# A nanobody against the viral A-type inclusion protein of Persicobacter

Target sequence: MTRNLSIFTLLLFLFSCNSEEKKQKEELQSIYNEVIDIHDEAMPRMGTIVRYQSEIQKLLKDSTSSEEQHAQFRQVNVALLKSEKAMMEWMHHLNTQYDTLDYQEARQYLLEEKNNISAINKMMAEAQEEAKNIIP

Starting nanobody, numbered sequentially along the chain: QVQLVESGGGLVQPGGSLRLSCVDSRSINNYILSNWYRQAPGKERELVAALDGVGFPLYADSVKGRFTISRDNAKNTVYLQMRDLKPEDTAVYYCNLITRDGLSGPPWGQGTQVTVSS

Backbone model:
Amino acid sequence: MTRNLSIFTLLLFLFSCNSEEKKQKEELQSIYNEVIDIHDEAMPRMGTIVRYQSEIQKLLKDSTSSEEQHAQFRQVNVALLKSEKAMMEWMHHLNTQYDTLDYQEARQYLLEEKNNISAINKMMAEAQEEAKNIIP
Amino acid sequence: QVQLVESGGGLVQPGGSLRLSCVDSRSINNYILSNWYRQAPGKERELVAALDGVGFPLYADSVKGRFTISRDNAKNTVYLQMRDLKPEDTAVYYCNLITRDGLSGPPWGQGTQVTVSS
Repeated sequence: MTRNLSIFTLLLFLFSCNSEEKKQKEELQSIYNEVIDIHDEAMPRMGTIVRYQSEIQKLLKDSTSSEEQHAQFRQVNVALLKSEKAMMEWMHHLNTQYDTLDYQEARQYLLEEKNNISAINKMMAEAQEEAKNIIP
Repeated sequence: QVQLVESGGGLVQPGGSLRLSCVDSRSINNYILSNWYRQAPGKERELVAALDGVGFPLYADSVKGRFTISRDNAKNTVYLQMRDLKPEDTAVYYCNLITRDGLSGPPWGQGTQVTVSS
């Protein structure tokens, strides 16, 4: 009786542990997908950002622009360059081996990277809009 | 089994060109990033070029204008075309692929040695 109950209890425990580990992996995958979705939203901006940098370089060589316009061109170009560099550095440091961390550490890491990529996406969108407003 | 095979490295003189290839034996359709990294002796591995799933490339400042990343989906192959090679480009070059399903880190292959010397 007690030995059979112990075997049944062990089987239920093993099933419960496996189910909990599966739920944790699914949650981490979901957060990772959110991080990647934000990255995928931001990346098409890079083509526009690079194009605007080129246009602003042309405007900076135009001697008919005012001193105020040149200062604005330089400020916007710095914002464009900063946003491009932020994305490249984020990609360089992305830890794709986060599943070697324990669950709480992996979850914290992925949530932090979600915040980081969200901030980069916003930085890129703002720089892009500023450039759009000053390029004819 | 995931296997990435880099090839195309070699010894070239300064100013020369090489085209690196990375073949993925899997048929994965949902790449997030296709990356080329390099590691010189005594240095950290650094990202050289990345190509996202919609085809937009990113490059390290040190290689902009000289290197081109591309992908041939029919051959499951990512390329790194290197032109105007310099001694500081000497390194082992590695590719990796990041997929939407990747909870595990991407496997590193053996890499391909690029040596730029007169």

All structures and effects here were computed, not measured, with outcomes resting on a score for the predicted interface.

## The binder's three CDR loops

Trial 1 made the substitution F56->L in CDR2. The starting design, serving as parent, had no reliable pose, so its residues had no assignable contacts. The variant was less likely to bind, by the model. It also lacked a reliable pose, leaving the drop unexplained.

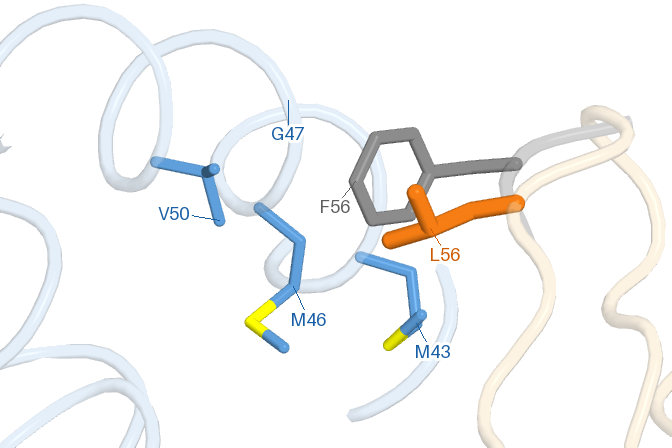
F56->L near target M43, M46, G47 and V50, with the old side chain gray, the new one orange and target residues blue. The close-ups each come from a single predicted structure, whose polar contacts are dashed; only those that persist from model to model count as bonds in the text.

Trial 2 combined F56->S/I98->L, in CDR2 and CDR3, neither position having known partners. The pair was predicted to impair binding. The placement stayed uncertain, and the effects of the two could not be separated.

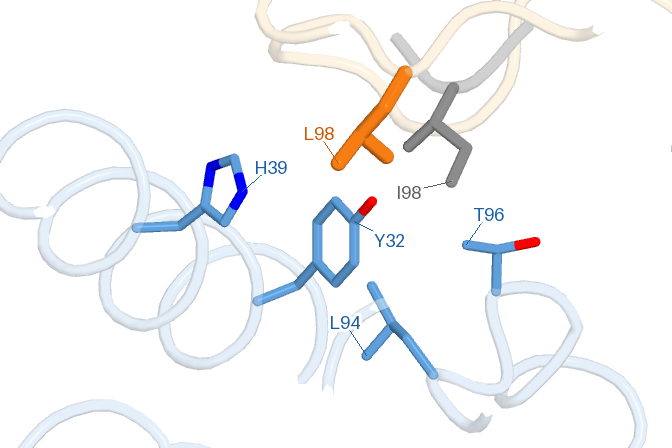
I98->L with target Y32, H39, L94 and T96.

In trial 3, I32->F/R100->Y put aromatic rings at unplaced positions in CDR1 and CDR3. This design was inferior by the score, and no dependable contacts emerged to say why.

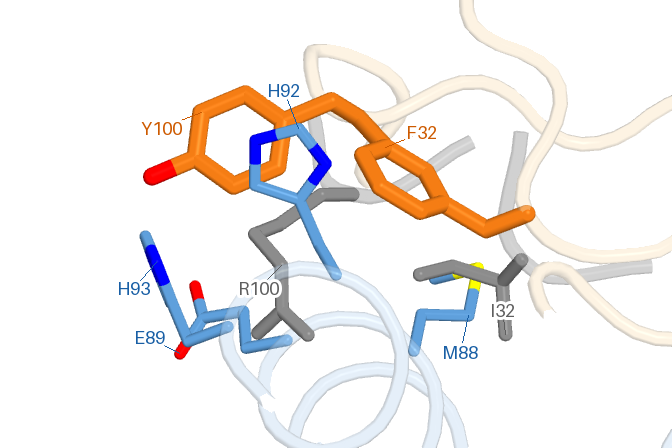
I32->F/R100->Y near target M88, E89, H92 and H93, with the old binder laid onto the new pose.

Trial 4 shortened the same CDR1 residue with I32->V. Predicted binding was essentially unchanged, and the parent was retained. V32 lay against target I36, a hydrophobic contact that brought no evident gain.

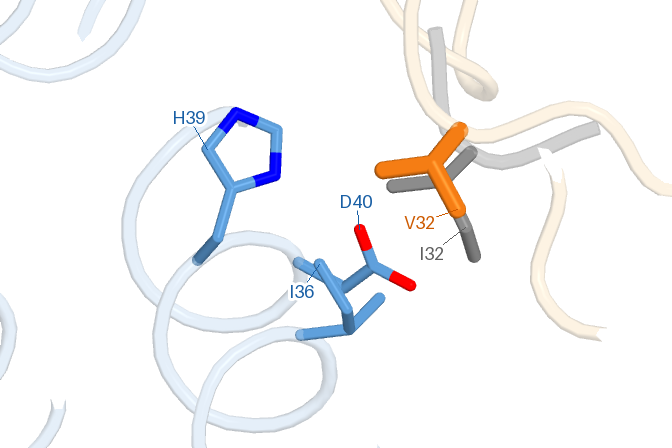
I32->V with target I36, H39 and D40.

Trial 5 tested R100->V, removing a positive charge with no known partner from CDR3. The modelled interaction got weaker. Neither design had a trustworthy pose, but the result suggested that the arginine was useful.

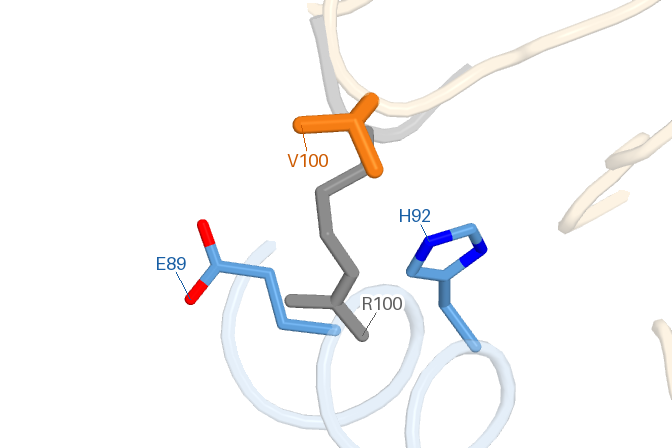
R100->V near target E89 and H92, with the old binder laid onto the new pose.

Trial 6 introduced I32->F/G102->M at two still unplaced positions in CDR1 and CDR3. The pair was predicted to improve binding, and the variant became the parent. A defined pose appeared, with F32 against target I36, H39, W90 and L94, and M102 among target L28, Q29, Y32, Y98 and L110. Both patches are largely hydrophobic and plausibly suited a broad ring and a long, flexible side chain. The credit belonged to the pair, since neither substitution was tested alone.

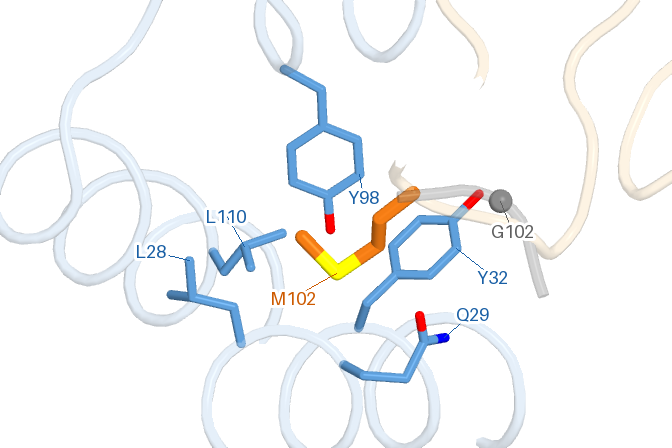
G102->M with target L28, Q29, Y32, Y98 and L110.

## The surface around target I36, D40 and M43

Trial 7 applied F32->R to the ring that rested on target I36, H39, W90 and L94. By the model, the variant was far less likely to bind. The defined pose disappeared, probably because a flexible, charged side chain could not stand in for a ring on this mostly nonpolar patch.

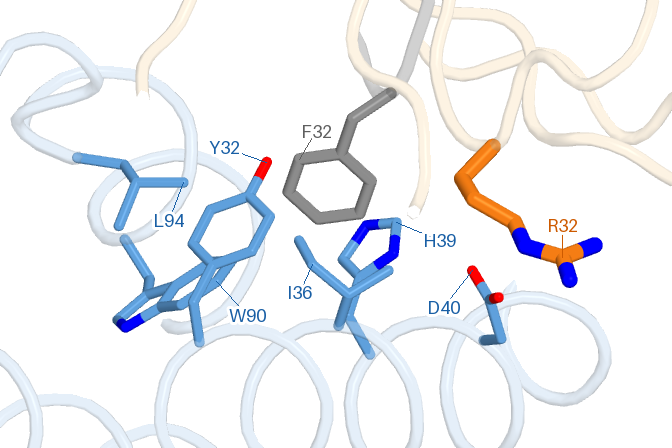
F32->R with target Y32, I36, H39, D40, W90 and L94.

In trial 8, F56->K replaced a CDR2 ring that lay on target M43. A large weakening of binding was predicted. The lysine variant could not be placed reliably, perhaps because it traded a hydrophobic contact for a charge beside the methionine.

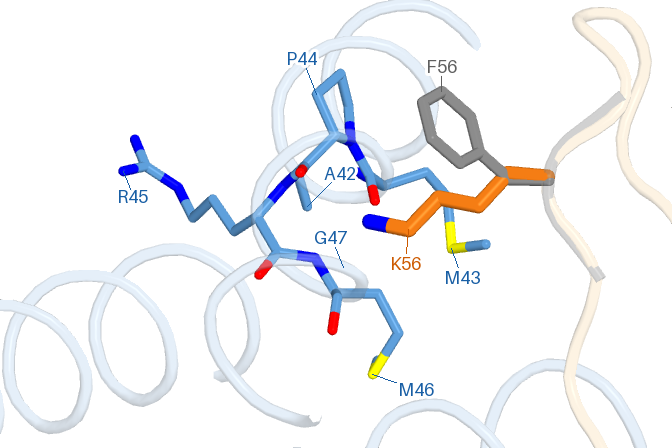
F56->K near target A42, M43, P44, R45, M46 and G47, with the variant laid onto the parent's pose.

Trial 9 was F32->T/R100->N. Binder F32 covered the patch around target I36, while R100 touched I36, formed a salt bridge with target D40 and made a backbone hydrogen bond to target Q29. The modelled interaction got much weaker, and no credible pose remained. Threonine offers little nonpolar surface and asparagine cannot form a salt bridge, so either change could have been responsible.

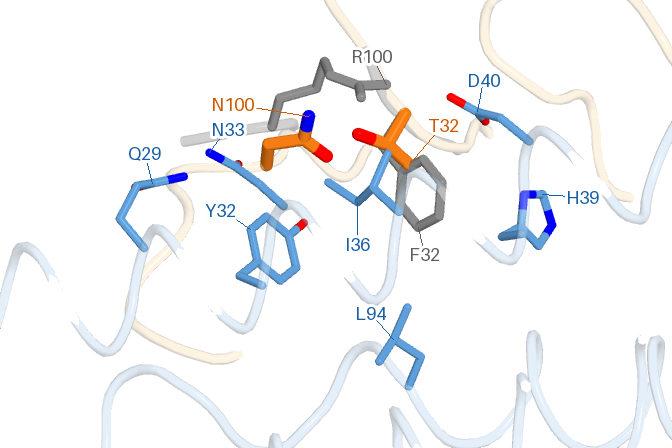
F32->T/R100->N near target Q29, Y32, N33, I36, H39, D40 and L94, with the variant laid onto the parent's pose.

Trial 10, F32->R/A50->G, changed the same ring along with a CDR2 alanine that only grazed target M91. The result was far inferior by the score, again without a settled pose. F32->R had done as much alone, so little could be learned about the glycine.

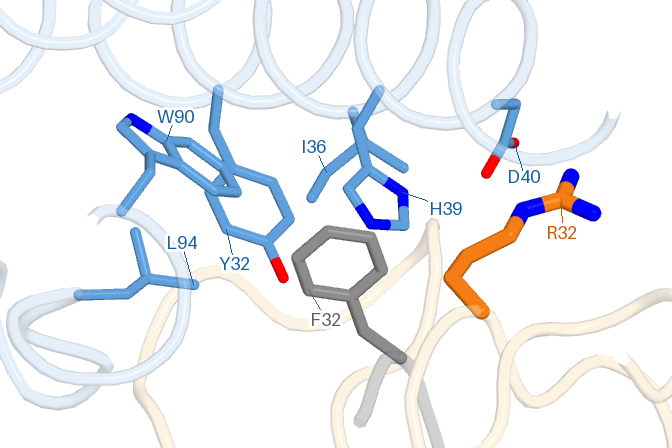
F32->R with target Y32, I36, H39, D40, W90 and L94.

Trial 11 made V54->R at a CDR2 position with no consistent target contact. It was predicted to strengthen binding greatly and was carried into the parent. R54 formed a hydrogen bond to the backbone of target D40, although binder F32 lost its contact with target L94 and binder D52 its contact with target H39. The longer side chain probably bridged a gap that valine could not, and its charge may have suited this acidic stretch of helix.

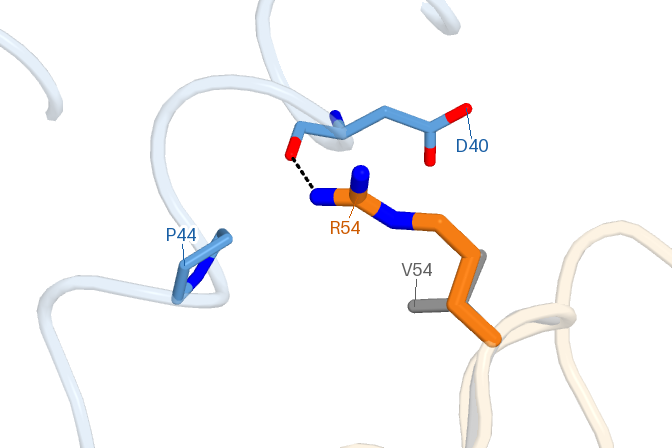
V54->R with target D40 and P44.

## CDR2 and CDR1 along the target's helices

Trial 12 paired L58->F/R100->I. In CDR2, L58 sat against target M43, M46 and M88, while R100 still engaged target Q29, I36 and D40. The variant was much less likely to bind, by the model, and had no dependable pose. Isoleucine removed the charge needed for the salt bridge, and the ring may have crowded the methionines, but the two effects were not separated.

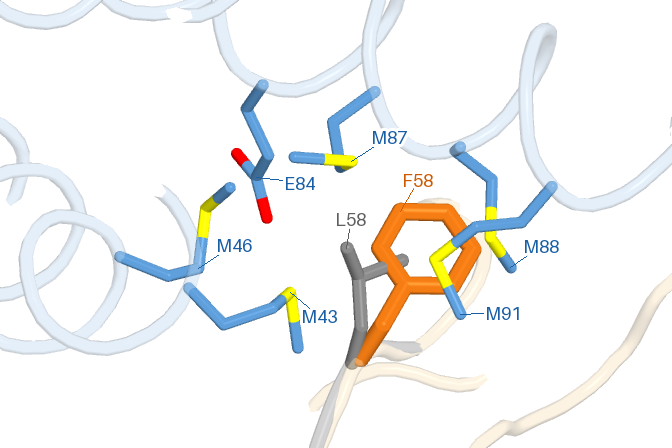
L58->F near target M43, M46, E84, M87, M88 and M91, with the variant laid onto the parent's pose.

Trial 13 returned to F56->L, with the ring now lying on target M43 and P44. The modelled interaction stayed about the same, and the parent kept F56. Leucine reached both target residues, suggesting that a nonpolar side chain sufficed in this pose. The same substitution had been unfavorable in the starting design, so its effect depended on the background.

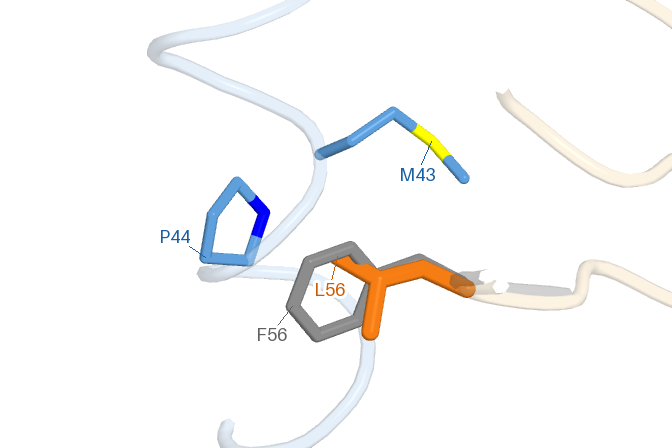
F56->L with target M43 and P44.

In trial 14, F32->L replaced the CDR1 ring, which in this parent touched target I36 and H39. The substitution was predicted to impair binding severely. No reliable pose survived. Hydrophobicity alone was apparently not enough, and the ring's size or flat shape may have mattered.

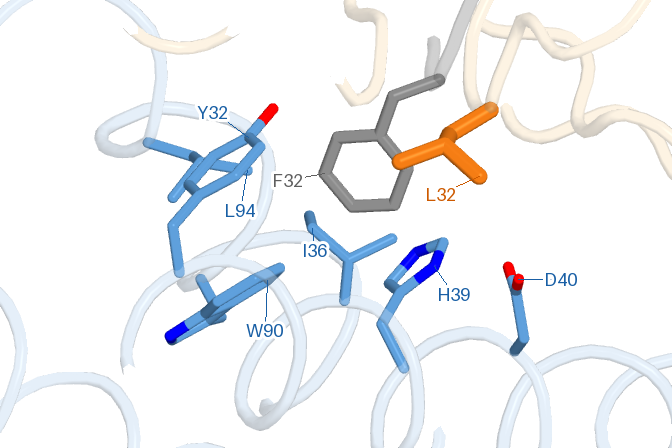
F32->L with target Y32, I36, H39, D40, W90 and L94.

Trial 15 combined F32->I/Y59->M, changing that ring and a CDR2 tyrosine that brushed target E84 and M88. It was inferior to the parent by the score. I32 held target I36 but not H39, and M59 only skimmed target M88. Elsewhere, binder L33 met target H39, binder Y37 hydrogen-bonded to the backbone of target M91, and binder R100 gained a salt bridge with target D37. These additions evidently did not compensate. Losing the ring was a plausible cause, though the contacts did not explain why this variant fared better than F32->L.

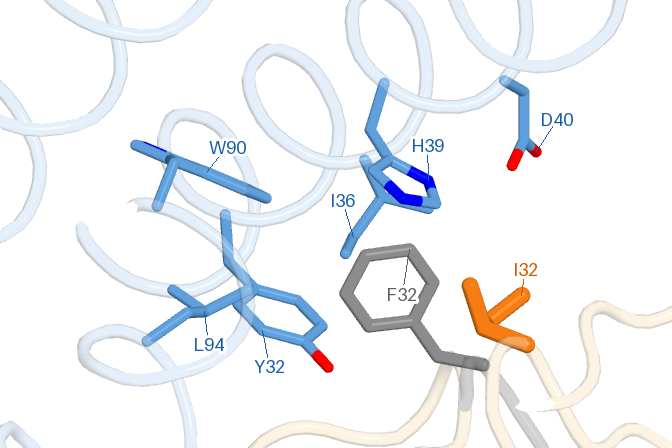
F32->I with target Y32, I36, H39, D40, W90 and L94.

Trial 16 tried L58->W/P106->Y. Binder L58 contacted target M43, M46 and M88, and P106 in CDR3 lay just within reach of target Q97. Together the substitutions were predicted to weaken binding. Y106 made a backbone hydrogen bond to Q97, but W58 kept only M88 of the three methionines. Tryptophan may have been too bulky for the site, although it was not tested alone.

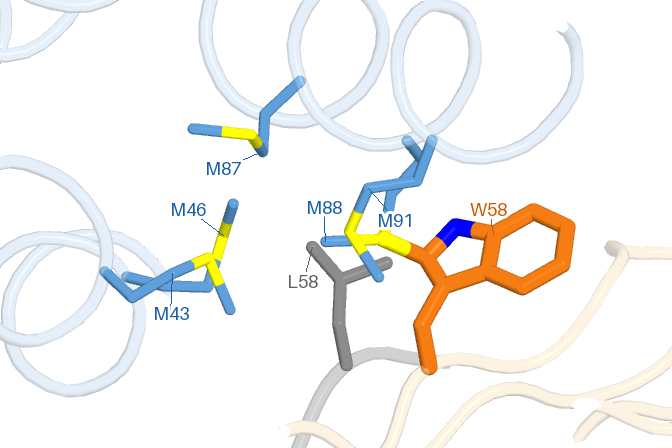
L58->W with target M43, M46, M87, M88 and M91.

Trial 17 used L58->A to trim the leucine lying against those same methionines. The modelled interaction got much stronger, and the substitution was kept. A58 retained target M43 and M46 while giving up M88. New contacts formed between binder L33 and target H39, binder A50 and target M91, and binder K64 and target V50. The smaller side chain probably let the surrounding surface settle closer, which would also fit the poorer results of both variants with a ring here.

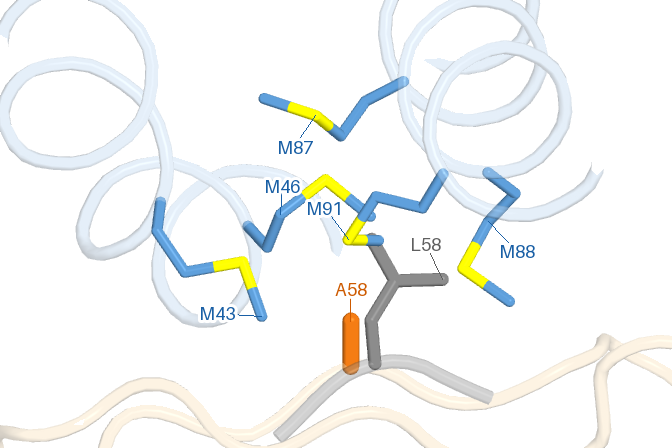
L58->A with target M43, M46, M87, M88 and M91.

## The whole interface

The best design carried I32->F/V54->R/L58->A/G102->M. It had a confidently predicted interface and was far more likely to bind than the starting nanobody, by the model.

Final sequence: QVQLVESGGGLVQPGGSLRLSCVDSRSINNYFLSNWYRQAPGKERELVAALDGRGFPAYADSVKGRFTISRDNAKNTVYLQMRDLKPEDTAVYYCNLITRDMLSGPPWGQGTQVTVSS

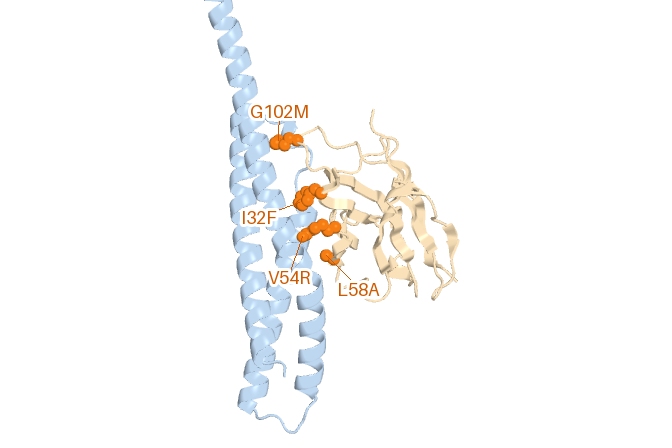
The final complex, with the target pale blue, the binder pale orange and the side chains that differ from the start as orange spheres.

The predictions favored a binder that covered the target's hydrophobic patches and brought positive charge to target D40. Binder position 32 did best with phenylalanine, against target I36, H39 and W90. At 102, methionine filled the patch formed by target L28, Y32, Y98 and L110, though its benefit was seen only together with F32. Arginines at 54 and 100 both engaged target D40, the first through its backbone and the second through a salt bridge.

Near target M43, P44 and M46, the model preferred a nonpolar residue at binder 56 and a small one at 58. The framework completed the modelled interface, with binder Y37, R45 and L47 at target H92 and binder K64 paired with target E84, though these positions were never varied.

The predictions argued against a charged or smaller residue in place of binder F32 and against lysine at 56. Bulky rings at 58 also looked unfavorable, on the weaker evidence of paired substitutions, and every variant that replaced R100 was predicted to bind less well.